Replacing residues in an antibody against holo-[acyl-carrier-protein] synthase

An arginine in a loop between helices marks this site on holo-[acyl-carrier-protein] synthase from Eubacteriales, with lysines and aromatic residues nearby. The binder was an antibody Fv. All structures and binding changes described here were computed, not observed in experiments.

Target sequence: MIAGIGMDMVEIHRVVKACERAAFLKKYFTEAERELIAVDLKRAADNFAVKEAVSKMFGTGFREISPIDIECLRDKLGKPYVNLYGKAAEYKRLLSIDEIYVTITNTRELSAAVAVGETKNEISYESRTDEGD

Starting antibody: VH: DVQLQESGPSLVKPSQTLSLTCSVTGDSSTNPFWSWIRKFPGNRLEYMGFVMDPGFTDYNPSLKSRISITRDTSKNQYYLDLNSVTTEDTATYYCANYNLDYWGQGTLVTVSA VL: DIVLTQSPATLSVTPGNSVSLSCRASQSVDNVLHWYQQKSHESPRLLIKYASTRFSGIPSRFSGSGSGTDFTLSINSVETEDFGMYFCQQDYEEPLTFGGGTKLEIK

A model of the two together, with the target as the first chain:
């Protein structure tokens, strides 16, 4: 059953420009992600969109979760997947999310991502009513 | 050829919110983020944080939850709110682009009873 | 936070002489160290990016060197318009930090 969905879009050029600053890369991207970005700067925008989509899927945004805690990599077929750390991993556990699926699409100017959380457990919807702002 | 100008009150009382506006003119389409920096008496500079369109923000931990940086894209304006100020927040406040290539003139804000 | 320590705090020089300003980082910042000038009643002006690259429009008498933890800004044949404050700044790691500054003044 679907436990959550999130979507986001970012301007590729804006994220690529931010990557000129090393502190941005180090704060928001893991070492493995930075290796992807070193090969293709547009991957920074793709991965940032995924991080935002996942944070929206949790309903938290980046208030509780740091972007670096949501790592987006590629499998052998080039398919994006996420690894969670820190607070992001805690939220996955607290919300009983078993699997997270992500996909990425681009125009010339935008990176867009969708994140879907799946649970194999039946959950009470009353326990999901508070999203902080 | 980007130009930045800070505006707002020059005097704020302790415990109030310091609110400043950064107005941006010229071509800003290549600058993804707008930042606030302050210079204390004695020439110490402190990076405060930034806002990225459509609203992603990141703040210096030293300011914790006291700071809010927001934007109005229709006016090409960026705002700094610093809550619960003390005399230690007396400083010259600058807005700048993320890479700190372009700085505003700065505005001195004094926090005093 | 990465602490940047600038020395000397004040440097007095006769125009025409050359000077060197030091910036030391509390940990390696690779080459991600920048230099700014701030004259009285002006906003900071970027001089040098990435330890050694002059920003557009900066006179060739300004140069930077160093990597890791030790960095130097050199001004060859100081001119009267060069007097003011000089700051180093790192953006290797958040939060961004600045040095305490060196005041360059006329001897």
């Amino acid at each position: 059953m679907i436990a959550g969905i999130g979507m986001d879009m970012v301007e590729i050029h804006r994220v690529v420009k931010a990557c000129e600053r090393a502190a941005f890369l180090k704060k928001y991207f893991t070492e493995a992600e930075r290796e992807l970005i070193a090969v293709d700067l547009k991957r920074a925008a793709d991965n940032f969109a995924v991080k935002e989509a996942v944070s929206k899927m949790f309903g938290t945004g980046f208030r509780e979760i740091s972007p670096i805690d949501i790592e987006c990599l590629r499998d052998k077929l080039g398919k994006p997947y996420v690894n969670l750390y820190g607070k992001a991993a805690e939220y996955k556990r607290l919300l009983s999310i078993d699997e997270i699926y992500v996909t990425i699409t681009n125009t010339r100017e935008l990176s867009a991502a969708v994140a879907v959380g799946e649970t194999k457990n039946e959950i009470s919807y009353e326990s999901r009513t508070d999203e902080g702002d | 050829d980007v130009q930045l100008q800070e505006s707002g009150p020059s005097l704020v009382k302790p415990s109030q919110t310091l609110s400043l506006t950064c107005s941006v003119t010229g071509d800003s389409s290549t600058n993804p983020f707008w930042s606030w920096i302050r210079k204390f008496p004695g020439n110490r500079l402190e990076y405060m944080g930034f806002v990225m369109d459509p609203g992603f923000t990141d703040y210096n931990p030293s300011l914790k939850s006291r700071i809010s940086i927001t934007r109005d894209t229709s006016k090409n304006q960026y705002y700094l709110d610093l809550n619960s100020v003390t005399t230690e927040d007396t400083a010259t406040y600058y807005c700048a682009n993320y890479n700190l290539d372009y700085w505003g003139q700065g505005t001195l804000v004094t926090v005093s009873a | 936070d990465i602490v940047l320590t600038q020395s000397p705090a004040t440097l007095s020089v006769t125009p025409g002489n050359s000077v060197s300003l030091s910036c030391r980082a509390s940990q390696s910042v690779d080459n991600v160290l920048h230099w700014y000038q701030q004259k009285s009643h002006e906003s900071p002006r970027l001089l040098i990016k990435y330890a050694s690259t002059r920003f557009s429009g900066i006179p060739s008498r300004f140069s930077g060197s160093g990597s890791g933890t030790d960095f130097t800004l050199s001004i060859n044949s100081v001119e009267t318009e060069d007097f003011g404050m000089y700051f180093c700044q790192q953006d290797y790691e958040e939060p961004l930090t600045f040095g305490g500054g060196t005041k360059l003044e006329i001897k």

H: and L: mark the antibody's heavy and light chains, each numbered sequentially; residues without a prefix belong to the target. Each round was made from, and compared with, the best design so far, called the baseline.

The first round, H:Gly55Thr + L:Tyr92Asp, seemed to help predicted binding and became the baseline. In CDR-H2, glycine had made no lasting contact, whereas threonine hydrogen-bonded to the Phe62 backbone. In CDR-L3, tyrosine had rested against Lys26, whereas aspartate formed a salt bridge and a backbone hydrogen bond with it. Both additions were plausible gains, but they came together and the antibody shifted, so neither could take the credit.

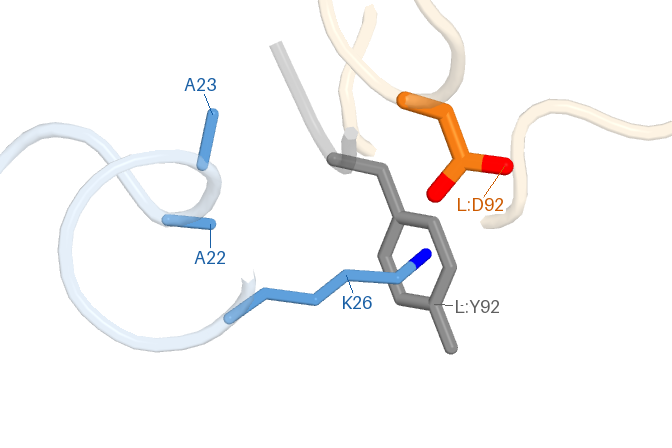
L:Tyr92Asp beside Ala22, Ala23 and Lys26, with the old side chain gray, the new one orange and target residues blue. Only one of the repeated predictions is pictured each time, with dashes for its possible hydrogen bonds; the text goes by what most predictions agree on, which may be fewer bonds.

The L:Leu96Phe variant, in CDR-L3, looked like a worse binder than the baseline in the prediction and was dropped. Leucine had only grazed Arg21, while the larger ring lay against Ala23. Other contacts with Arg21 appeared, but framework L:Lys49 lost its salt bridge to Glu20, which may have outweighed them.

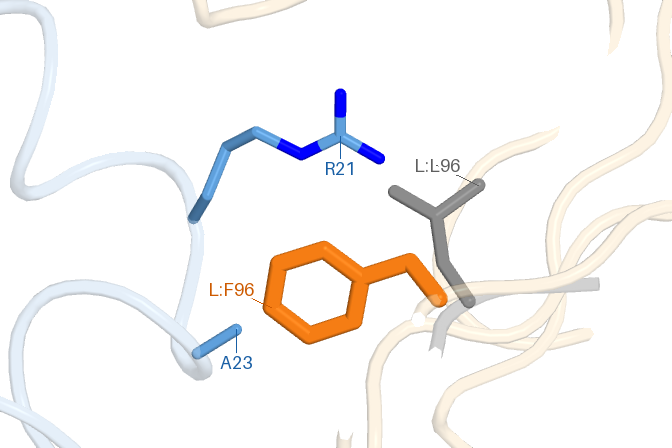
L:Leu96Phe with Arg21 and Ala23.

With L:Glu94Asp, also in CDR-L3, the complex was predicted to form more readily, and the replacement was kept. Both acids packed against Lys27 and paired with its charge. The shorter side chain may have held that pairing with less flexibility to lose, though CDR-H1 also rearranged its contacts around His13 and Arg14.

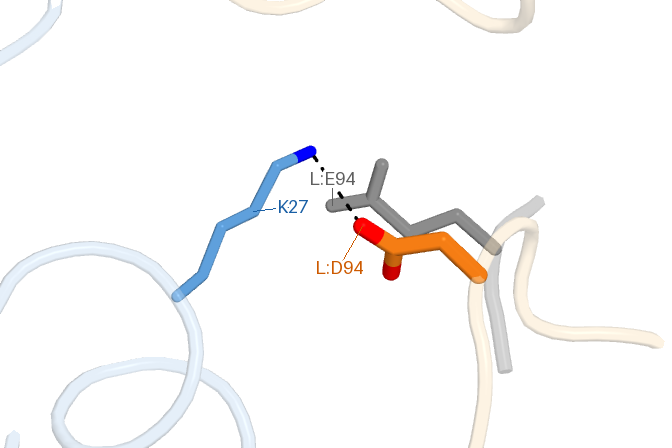
L:Glu94Asp with Lys27.

H:Tyr98Ile + H:Asn99Glu in CDR-H3 disfavored modelled binding, so the baseline stood. Tyrosine had covered Ala18, Arg21 and Phe24, with a backbone hydrogen bond to Arg21; isoleucine kept only the packing on Arg21. Glutamate still touched Lys17 but lacked asparagine's hydrogen bond to its backbone. Either loss could have mattered.

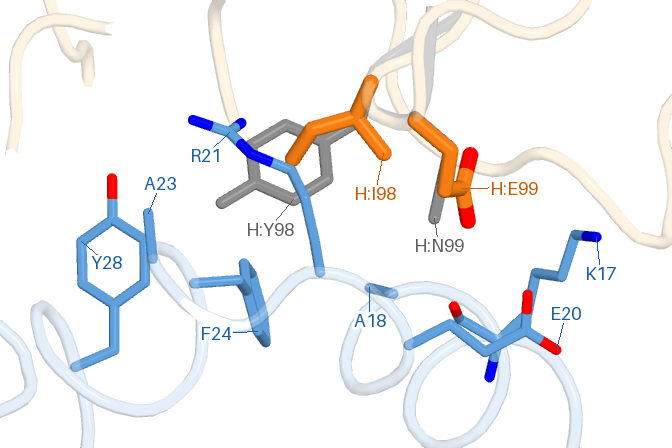
H:Tyr98Ile + H:Asn99Glu with Lys17, Ala18, Glu20, Arg21, Ala23, Phe24 and Tyr28.

The L:Asp91Ser change in CDR-L3 appeared to hurt computed binding and was discarded. Aspartate had packed against Arg21 and formed a salt bridge with it. Neutral serine instead made a main-chain hydrogen bond with Ala23. Losing the charge pair may have contributed, as may the loss of H:Phe50 packing on Tyr28.

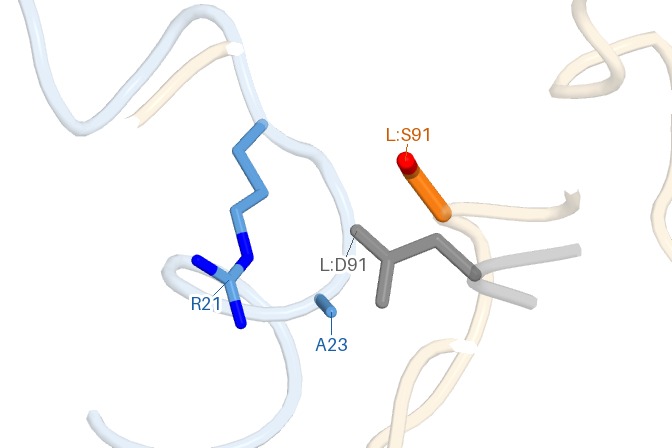
L:Asp91Ser with Arg21 and Ala23.

H:Thr30Asn, in CDR-H1, looked neither better nor worse than the baseline in predicted binding and was not retained. Threonine had leaned on His13, while asparagine merely brushed Lys17. The antibody repositioned, gaining CDR-H1 packing and losing some from H:Tyr98, apparently an even trade.

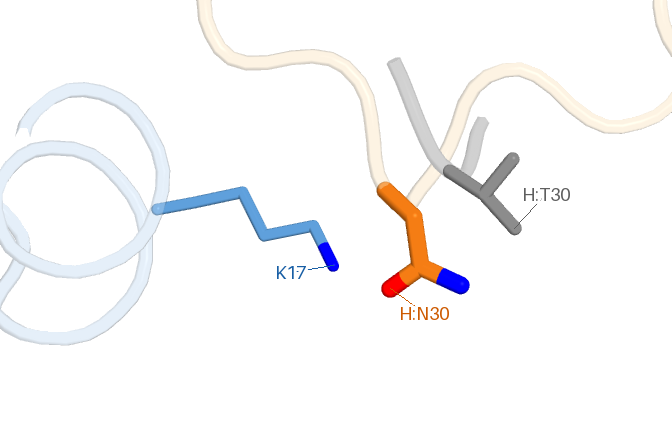
H:Thr30Asn near Lys17, with the old binder superimposed on the new pose.

After H:Tyr98Thr, the complex was expected to form about as readily, leaving the baseline unchanged. The small threonine gave up tyrosine's contacts with Ala18, Arg21 and Phe24 and touched Lys17. In a shifted pose, H:Phe50 reached Phe24 and framework H:Tyr47 hydrogen-bonded to Arg21, perhaps compensating. Losing this tyrosine was therefore not always costly.

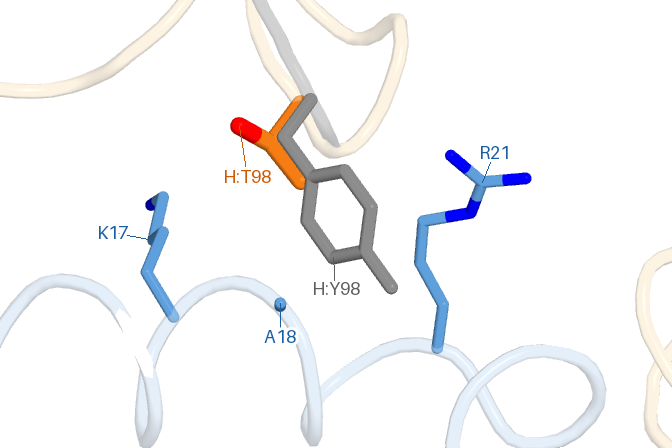
H:Tyr98Thr with Lys17, Ala18 and Arg21, the old binder overlaid on the new pose.

H:Thr30Glu + L:Asp91Ala had a neutral influence on predicted binding and was set aside. Glutamate left His13 and scarcely reached Lys17. Alanine, like serine earlier, exchanged the Arg21 salt bridge for a main-chain bond to Ala23. This time the antibody moved and CDR-H1 gained contacts with Arg14, Lys17 and Arg21, suggesting that the bridge's loss could be offset.

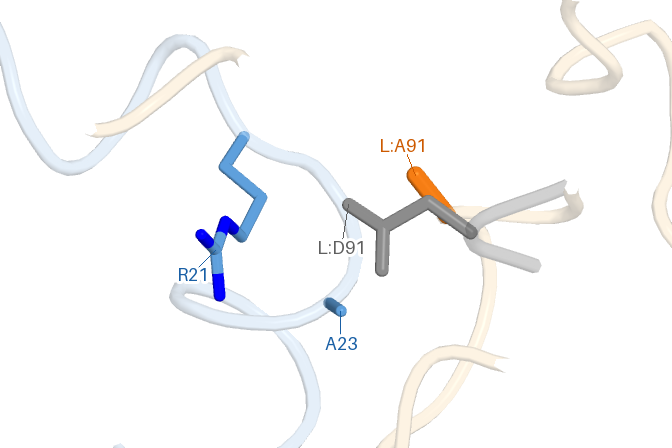
L:Asp91Ala with Arg21 and Ala23.

The H:Met52Tyr change in CDR-H2 seemed to help in the model and entered the baseline. Both side chains packed on Phe48, but a rigid aromatic ring may have suited that partner better than flexible methionine. Nearby, H:Phe56 also gained contact with Phe48, and H:Thr55 with Arg63.

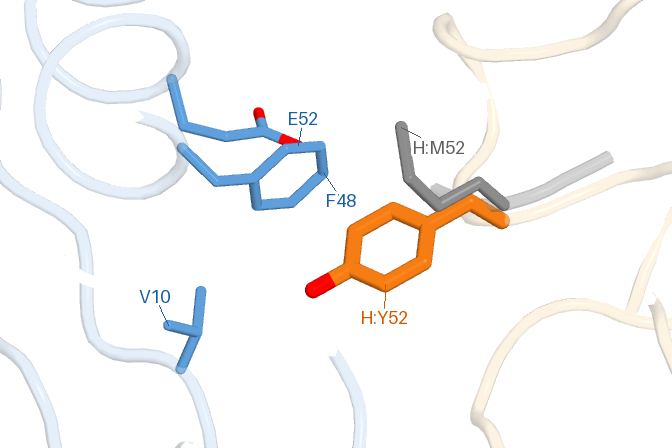
H:Met52Tyr with Val10, Phe48 and Glu52.

The H:Phe33Ile + L:Asp94Asn variant looked like a weaker predicted binder and was dropped. In CDR-H1, phenylalanine had packed against Ala18, Phe24 and Phe48; isoleucine only skimmed Arg14 and Ala18. Asparagine still touched Lys27 and hydrogen-bonded to the Ala23 backbone, but could not form a salt bridge. Aromatic packing and a charge pair disappeared together as the pose shifted, so their costs could not be separated.

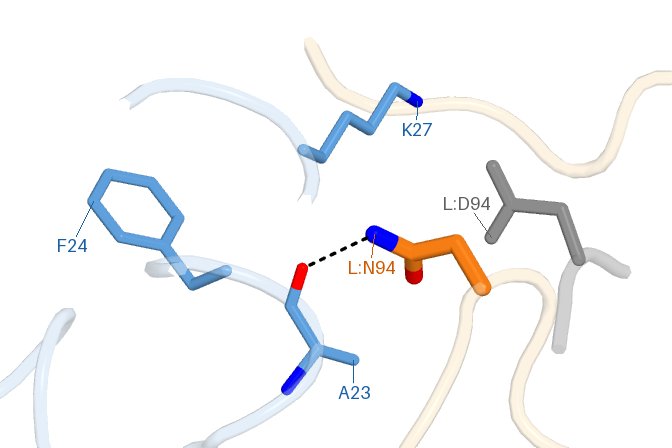
L:Asp94Asn with Ala23, Phe24 and Lys27.

With H:Phe56Trp in CDR-H2, the modelled complex formed about as readily, and phenylalanine stayed. Tryptophan preserved the packing on Tyr28, Phe48, Phe62 and Pro67 and extended to Lys51 and Glu52. Those charged neighbors presumably offered a larger hydrophobic ring little reward.

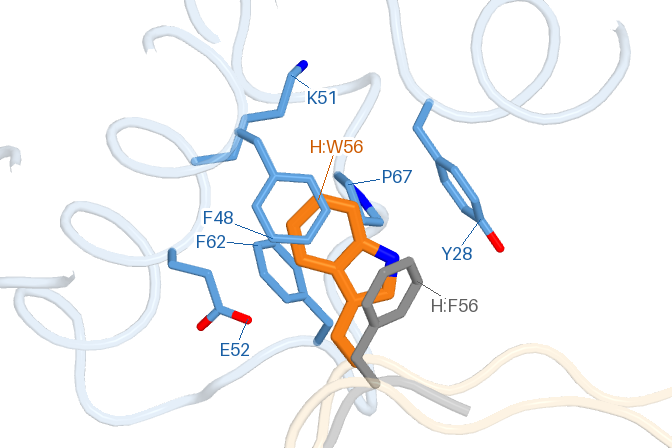
H:Phe56Trp with Tyr28, Phe48, Lys51, Glu52, Phe62 and Pro67.

H:Pro32Asp in CDR-H1 favored predicted binding and was carried forward. Proline had simply rested against Arg14. Aspartate kept that contact and added a salt bridge. Little else changed, making the new charge pair the likeliest explanation.

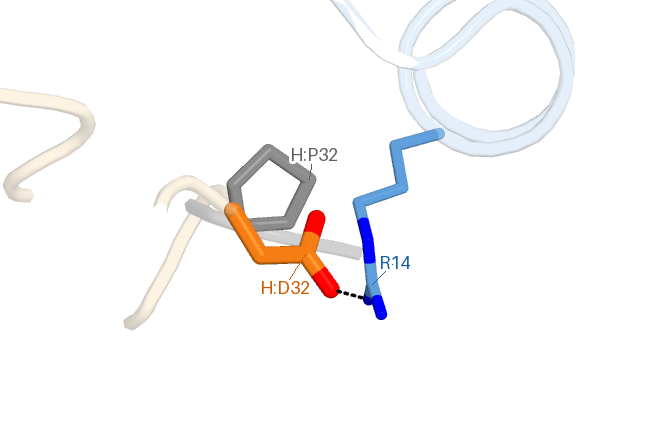
H:Pro32Asp with Arg14.

The H:Asp58Glu change in CDR-H2 seemed to do nothing for computed binding, so aspartate remained. Either acid paired with Lys27 and hydrogen-bonded to Tyr28. The longer glutamate also packed on Tyr28, but the light chain lost salt bridges to Glu20 and Lys26, possibly cancelling any benefit.

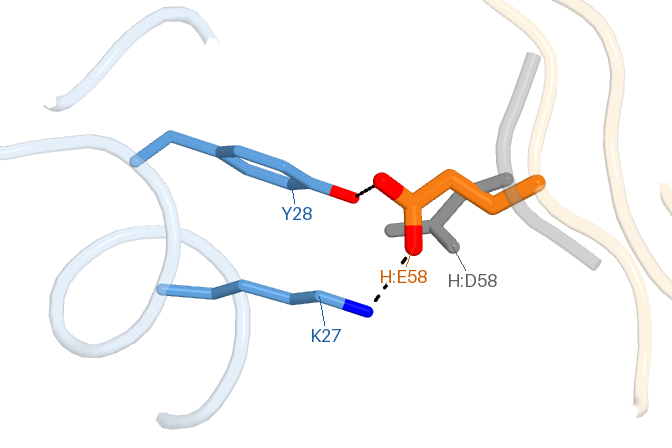
H:Asp58Glu with Lys27 and Tyr28.

The H:Phe50Gly variant, in CDR-H2, looked like a far worse binder than the baseline in the prediction and was discarded. Phenylalanine had lain against Tyr28, whereas glycine made no persistent contact. The hydrogen bond from H:Asp58 to Tyr28 vanished too, suggesting that the ring both filled space and supported its neighbors.

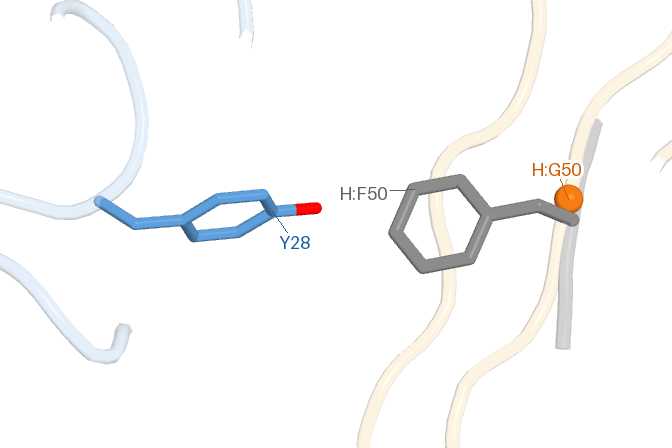
H:Phe50Gly with Tyr28.

Upon H:Pro33's introduction by H:Phe33Pro, the complex was predicted to form far less readily, and the baseline stood. Proline abandoned Ala18, Phe24 and Phe48 and hardly touched Lys17. The antibody shifted, and H:Asp27 and H:Asp32 lost their salt bridges to Arg14. As with isoleucine, the missing ring probably mattered, and proline may also have distorted the loop.

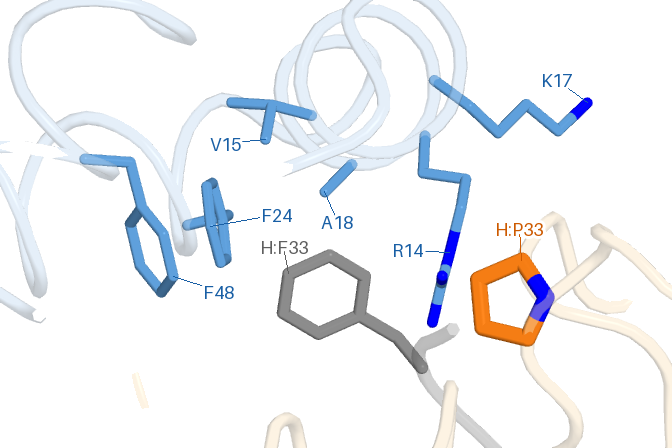
H:Phe33Pro with Arg14, Val15, Lys17, Ala18, Phe24 and Phe48.

The best design carried H:Pro32Asp + H:Met52Tyr + H:Gly55Thr + L:Tyr92Asp + L:Glu94Asp. It was predicted to bind far better than the starting antibody, with a confidently modelled interface.

Final antibody: VH: DVQLQESGPSLVKPSQTLSLTCSVTGDSSTNDFWSWIRKFPGNRLEYMGFVYDPTFTDYNPSLKSRISITRDTSKNQYYLDLNSVTTEDTATYYCANYNLDYWGQGTLVTVSA VL: DIVLTQSPATLSVTPGNSVSLSCRASQSVDNVLHWYQQKSHESPRLLIKYASTRFSGIPSRFSGSGSGTDFTLSINSVETEDFGMYFCQQDDEDPLTFGGGTKLEIK

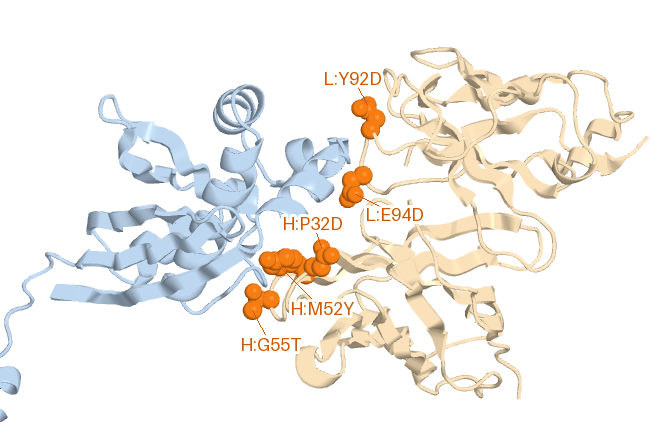
The whole final complex, with the target pale blue, the binder pale orange and side chains that differ from the start as orange spheres.

For this target, the predictions favor an aromatic core bordered by acids. The rings of H:Phe33, H:Phe50, H:Tyr52 and H:Phe56 cover Ala18, Phe24, Tyr28, Phe48 and Phe62. Around them, H:Asp32 meets Arg14, L:Asp91 meets Arg21, and H:Asp58 and L:Asp94 meet Lys27. L:Asp92 at Lys26 and H:Thr55 beside Gly61 are supported only as a pair, while H:Thr30 and H:Tyr98 appear more negotiable. The predictions argue most strongly against removing the rings of H:Phe33 and H:Phe50, and also against enlarging L:Leu96 or neutralizing the CDR-L3 acids without compensation. Extra size alone, at H:Phe56 or H:Asp58, brought no predicted gain.